# Refining a minibinder against a DUF4440 protein

The binder covered a mixed surface of helix, strand and loop on its target, a DUF4440 domain-containing protein from Hyphomicrobiales. This surface offered exposed leucine and valine side chains among serines and charged groups.

Target sequence: MPNLKEHILALEKSLMTPELRWSADALESVLSPDFREFGRSGLASGYRDTIAHLTSEVTPLDMTIDDFELAMVSDTVALATYRSTRRLDGGDRLESLRSSIWRRDEDGEWRMVFHQGTPARTA

Starting binder, 69 residues: SEEEKAYNFYLYLQRLREVAEQFDFDDSPEMQEFKRLLRSGNPDYFEELRRMQKTPKIRYFIAEYQDFV

Predicted complex (target, then binder):
Amino acid sequence: MPNLKEHILALEKSLMTPELRWSADALESVLSPDFREFGRSGLASGYRDTIAHLTSEVTPLDMTIDDFELAMVSDTVALATYRSTRRLDGGDRLESLRSSIWRRDEDGEWRMVFHQGTPARTA
Amino acid sequence: SEEEKAYNFYLYLQRLREVAEQFDFDDSPEMQEFKRLLRSGNPDYFEELRRMQKTPKIRYFIAEYQDFV
Repeated sequence: MPNLKEHILALEKSLMTPELRWSADALESVLSPDFREFGRSGLASGYRDTIAHLTSEVTPLDMTIDDFELAMVSDTVALATYRSTRRLDGGDRLESLRSSIWRRDEDGEWRMVFHQGTPARTA
Repeated sequence: SEEEKAYNFYLYLQRLREVAEQFDFDDSPEMQEFKRLLRSGNPDYFEELRRMQKTPKIRYFIAEYQDFV
């Protein structure tokens, strides 16, 4: 089995795919019902709003992850931190520093409880 | 369901409206029309709003303020 860091990284990457982002059922399996996000927009979102927003996006996300780190806060709670780069048409890039809190639920599944994105300056 | 998808799209459009109204973006005719259609809340404009989101100016606006999750 992959170690937990590899597992959580795979989950973060999956949230960047159309398969998950455009499927409410898939998102409900990965996000905790008490999920909250403080987005790079400066606005906050909850579970239902996040699912509505992602499944309504019209442009696929072209984003990569660098500097991924996972820190165990407890046996069932992990903090993921990383840098993301979103590629835009014409070669422009948007970078963000990101954090997520993942929790292992009673069914044994890890679900995202919190996400925050902060605009970063170009590396 | 189709009803859930339509409601979700409506919620998404309301977030885009909130972002557009909170920040002072350029006042090009395209952006002004996008904001006008967003403010209407009228489902008859959903297909036009989908098409507009693929245009270069509006696509960059969305990417700049799109939240990750």

The binder's first helix lay against target L43 and the helix bearing A52, H53 and S56. Its third helix met target V58, its fourth reached the strand around L88, and its C-terminal tail ran past E37, R40 and S41.

All structures and effects here came from comparing computed interfaces, and none was measured. Each variant carried one substitution and was judged against the reference, the best design up to that point.

## 1. Binder position 11

The variant with L to F at position 11 showed far poorer predicted binding. L11, in the first helix, had packed against target A52, whereas the variant could not be placed on the target with confidence. A rigid ring may have been too bulky for this close approach between helices.

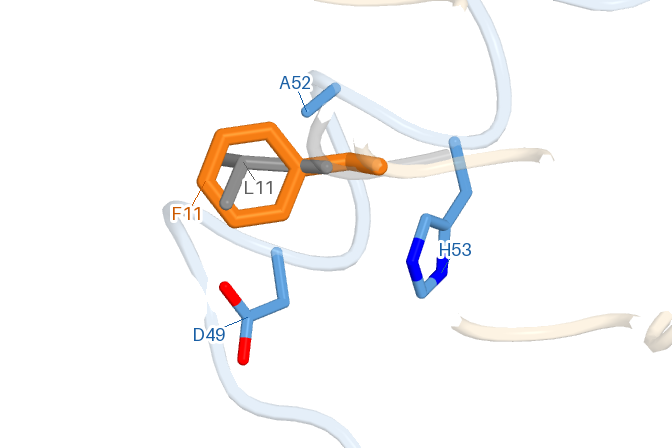
L to F at position 11 near target D49, A52 and H53, with the old side chain gray, the new one orange and target residues blue. Throughout, dashed lines are the polar contacts of just the one model drawn; the text counts only contacts that most of the models share.

## 2. Binder position 67

Changing D to I at position 67 made the binder less sticky toward the target in the model. This tail aspartate had sat near the like charge of target E37, but it also touched G39 and hydrogen-bonded to S41 and the backbone of R40 and S41. Isoleucine left the binding arrangement uncertain, suggesting that those polar bonds outweighed any repulsion.

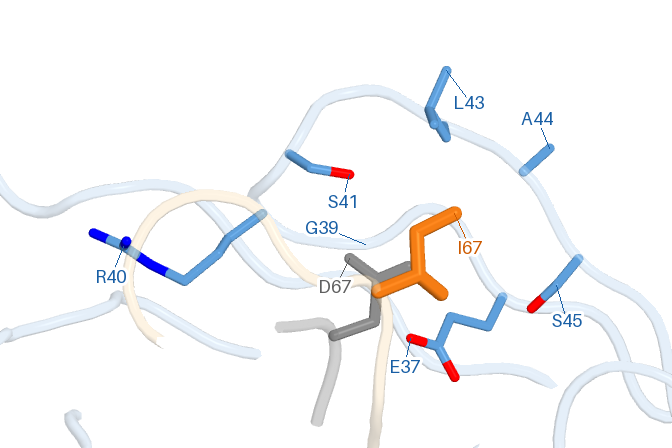
D to I at position 67, with target E37, G39, R40 and S41.

## 3. Binder position 60

With Y to R at position 60, the binder was a stronger predicted hit than the reference. In the fourth helix, tyrosine had rested on target L88, while arginine formed a salt bridge with D92. A long, positive side chain seemed well suited to this acidic edge of the site. The variant became the reference.

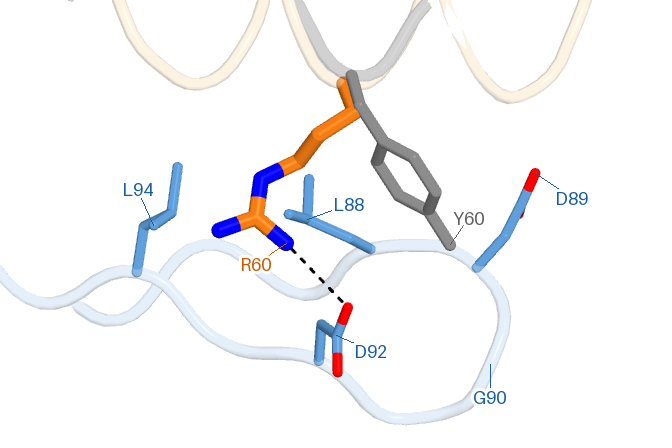
Y to R at position 60, with target L88, D89, D92 and L94.

## 4. Binder position 68

The variant with F to Y at position 68 showed essentially unchanged predicted binding. The tail's F68 had packed on target L15 and H115, with backbone hydrogen bonds to R21 and E37. Tyrosine lay against M16, R21, L61, M63, R98 and H115, and its backbone bonded to R98. Touching more of the target brought no advantage, so phenylalanine stayed.

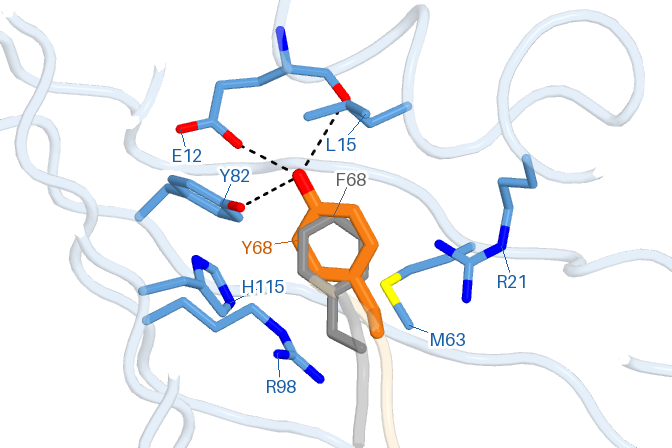
F to Y at position 68, with target L15, R21, M63, R98 and H115.

## 5. Binder position 22

Replacing Q with E at position 22 left the modelled binder about as sticky as before. Q22, in the first helix, had only grazed target L43, and glutamate found no lasting partner. Binder A63 also lost contact with target R86, at no evident cost. The new charge was probably too peripheral to matter, and it was not kept.

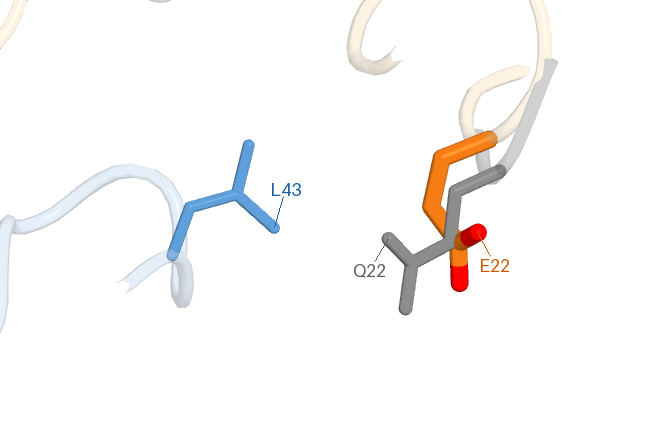
Q to E at position 22, with target L43.

## 6. Binder position 67

The binder with D to Y at position 67 was a far weaker predicted hit than the reference. Tyrosine gave up the aspartate's contacts with target G39 and S41 and lay on S45 and H53 instead. Binder R15 gained a salt bridge to target D49 but left L43, and binder N8 and F9 lost their backbone hydrogen bonds to target S56. The relocated ring appeared to disturb the first helix.

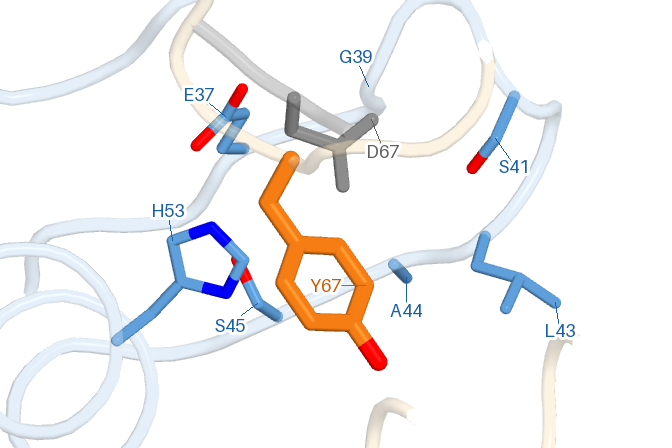
D to Y at position 67, with target G39, S41, S45 and H53.

## 7. Binder position 67

The variant with D to M at position 67 showed poorer predicted binding. Methionine also abandoned target G39 and S41 for H53. Binder R15 again paired with target D49, losing its packing on L43 and H53, while binder F9 touched target S56 without its hydrogen bond. Branched, aromatic and flexible replacements had all fallen short, which pointed to a need for aspartate's compact polar group.

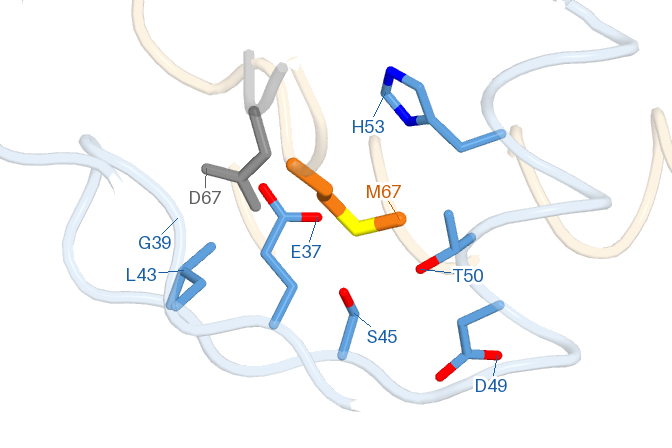
D to M at position 67, with target G39, S45, D49 and H53.

## 8. Binder position 60

Changing R to I at position 60 made the binder much less sticky in the prediction. The salt bridge to target D92 disappeared, and isoleucine merely brushed L88 and D92. New contacts elsewhere, including binder F46 on target V58, did not compensate. As with tyrosine, the absence of a positive charge was a likely handicap, so arginine stayed.

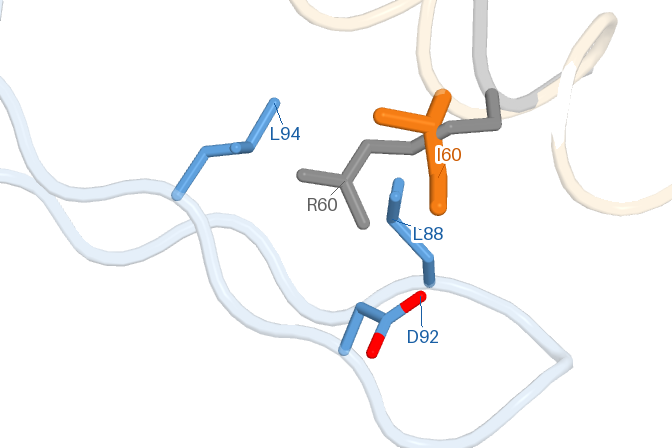
R to I at position 60, with target L88, D92 and L94.

## 9. Binder position 18

With E to D at position 18, the binder was predicted to be a comparable hit to the reference. E18, in the first helix, had leaned on target L43, and the shorter aspartate made no consistent contact. That packing apparently contributed little. The reference kept its glutamate.

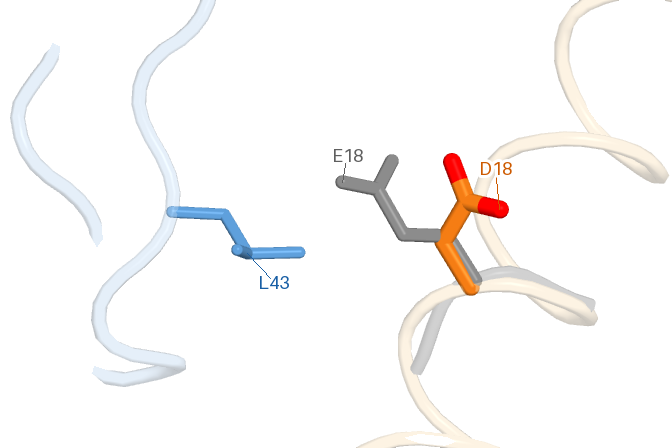
E to D at position 18, with target L43.

## 10. Binder position 53

The variant with Q to M at position 53 showed far better predicted binding. Both residues packed against target V58 from the third helix, so the partner was unchanged. Valine's side chain cannot hydrogen-bond to an amide, and methionine probably covered it without the cost of burying a polar group. This variant, which also carried R60, became the reference.

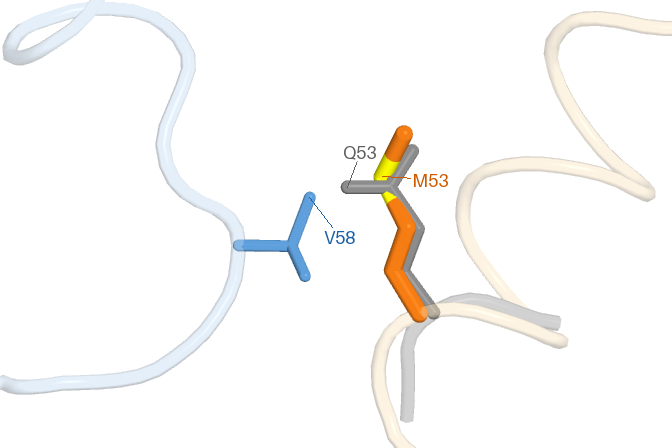
Q to M at position 53, with target V58.

## 11. Binder position 62

Swapping I for L at position 62 rendered the modelled binder far less sticky. Neither residue made a persistent target contact from this spot in the fourth helix. Nearby, however, binder R60 lost its packing on target L94, Y65 its packing on S41, and Q66 its hydrogen bond to R86. The change in branching may have shifted how the helix sat within the binder. Isoleucine was retained.

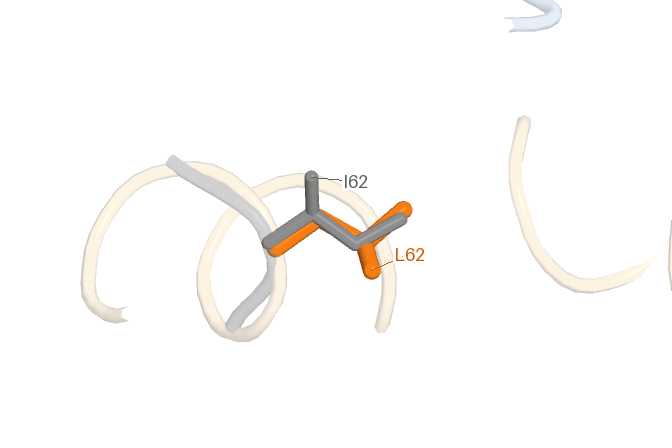
I to L at position 62, with no target residue close enough to be drawn.

## 12. Binder position 50

The binder with R to H at position 50 was a weaker predicted hit than the reference. Histidine, like arginine, packed on target V58 from the third helix. The losses were in the fourth helix, where binder R60 and A63 left target L94 and L88, and binder E64 lost its salt bridge to target R40. The ring may have nudged the binder's seating, though the local contact did not explain how.

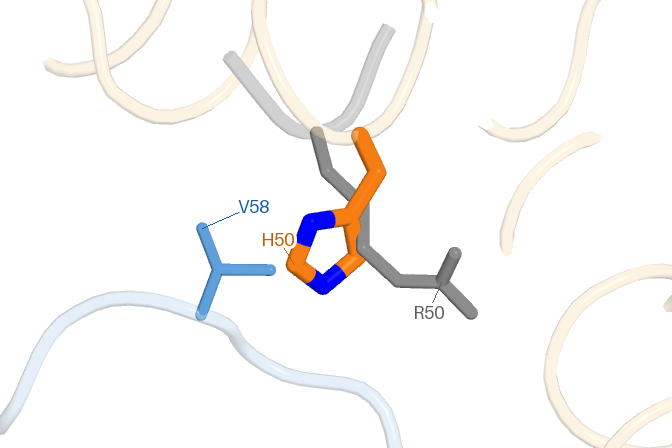
R to H at position 50, with target V58.

## 13. Binder position 68

The variant with F to G at position 68 showed better predicted binding. In the current reference, F68 had packed on target L54 and made a backbone hydrogen bond to E37, whereas glycine's backbone bonded to R98. Binder D67 gained packing and a backbone-to-backbone bond with target R40, and binder Y65 a backbone bond to S41. In exchange, binder E64, Q66 and D67 lost hydrogen bonds to target R40, R86 and S41, respectively.

Glycine's flexibility may have let the tail settle along the target's loop in a way neither aromatic residue allowed. The variant became the reference.

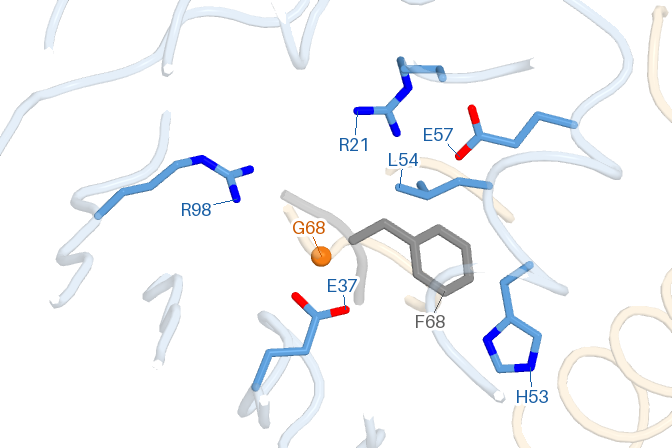
F to G at position 68, with target E37, L54 and R98.

## 14. Binder position 50

Changing R to V at position 50 made the binder neither more nor less sticky in the model. Valine preserved the packing on target V58, and binder D67 gained a salt bridge to target R40. A positive charge thus seemed unnecessary here, making shape a likelier cause of histidine's setback. The substitution was not carried forward.

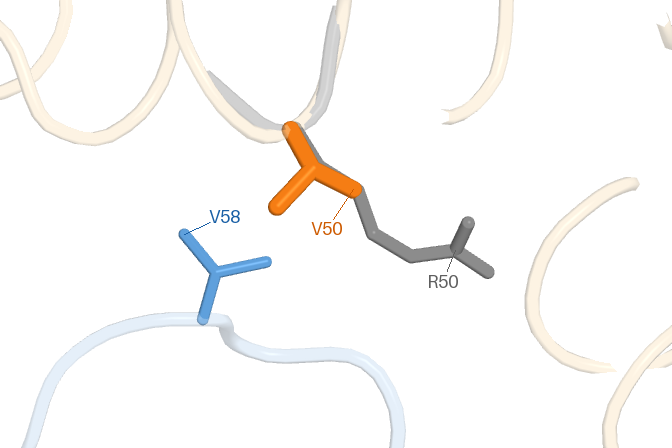
R to V at position 50, with target V58.

## 15. Binder position 59

With R to F at position 59, the binder was a much weaker predicted hit than the reference. R59, in the fourth helix, had formed a salt bridge with target D89, while phenylalanine lay on T59 and L88. Binder K54, P56 and R60 also lost packing on target T59, D89 and L94, respectively. Nonpolar contact appeared to be a poor substitute for the charge pair.

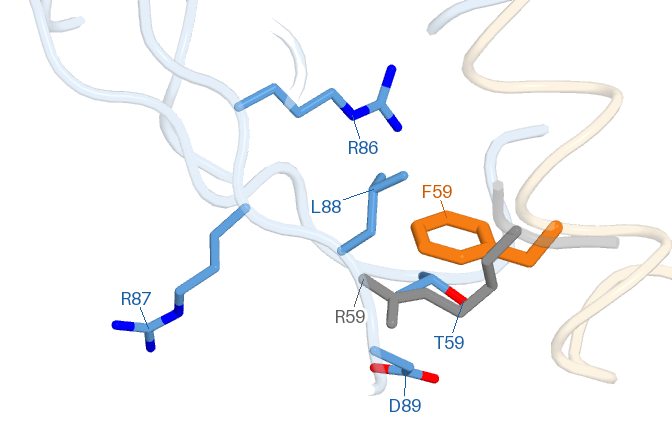
R to F at position 59, with target T59, L88 and D89.

## 16. Binder position 59

The variant with R to K at position 59 showed about the same predicted binding. Lysine kept the salt bridge to target D89 and touched T59, which binder K54 no longer did. Together with the phenylalanine result, this suggested that positive charge mattered more than which basic residue supplied it. Arginine remained.

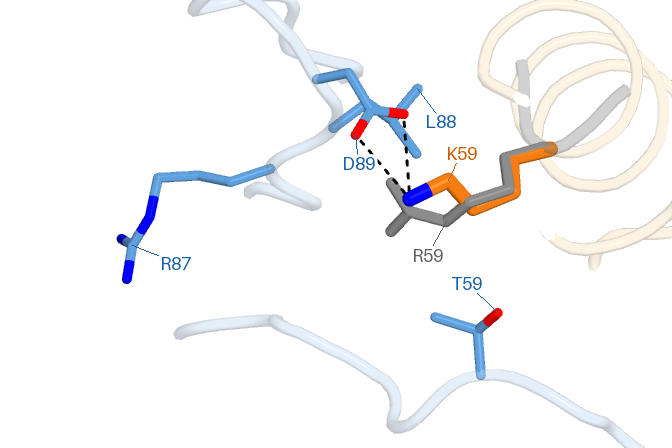
R to K at position 59, with target T59, L88 and D89.

## The resulting design

The best design combined Y to R at position 60, Q to M at position 53 and F to G at position 68. It was predicted to bind far better than the starting binder, with a confidently modelled interface.

Final binder: SEEEKAYNFYLYLQRLREVAEQFDFDDSPEMQEFKRLLRSGNPDYFEELRRMMKTPKIRRFIAEYQDGV

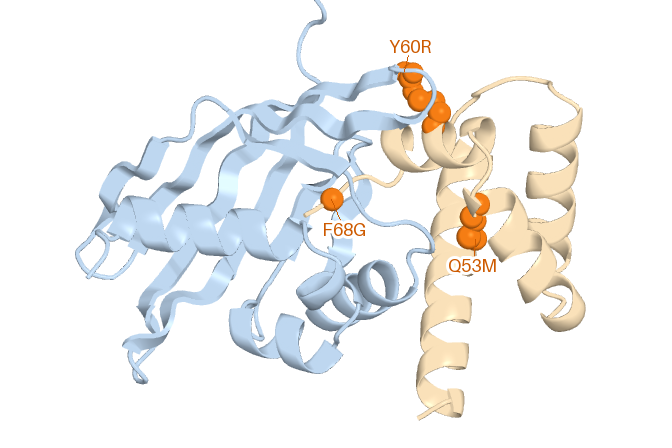
The whole final complex, with the target pale blue, the binder pale orange and the side chains that differ from the start as orange spheres.

## What this target wants from a binder

The predictions favored positive side chains facing the target's acidic edge: arginine or lysine at binder position 59 for D89, and arginine at 60 for D92. Over target V58, they favored nonpolar methionine at 53, with arginine or valine acceptable at 50.

In the tail, they favored aspartate at 67, which in the final model formed salt bridges with target R86 and R98, followed by flexible glycine at 68. In the first helix, leucine at 11 was preferred against target A52. Binder N8, F9, Y12 and R15, along with the terminal V69, also carried the interface but were never varied.

The predictions argued against hydrophobic replacements at 59, 60 and 67, phenylalanine at 11, histidine at 50, and even leucine for the isoleucine at 62, which made no steady target contact. The conservative changes at 18 and 22 made little difference.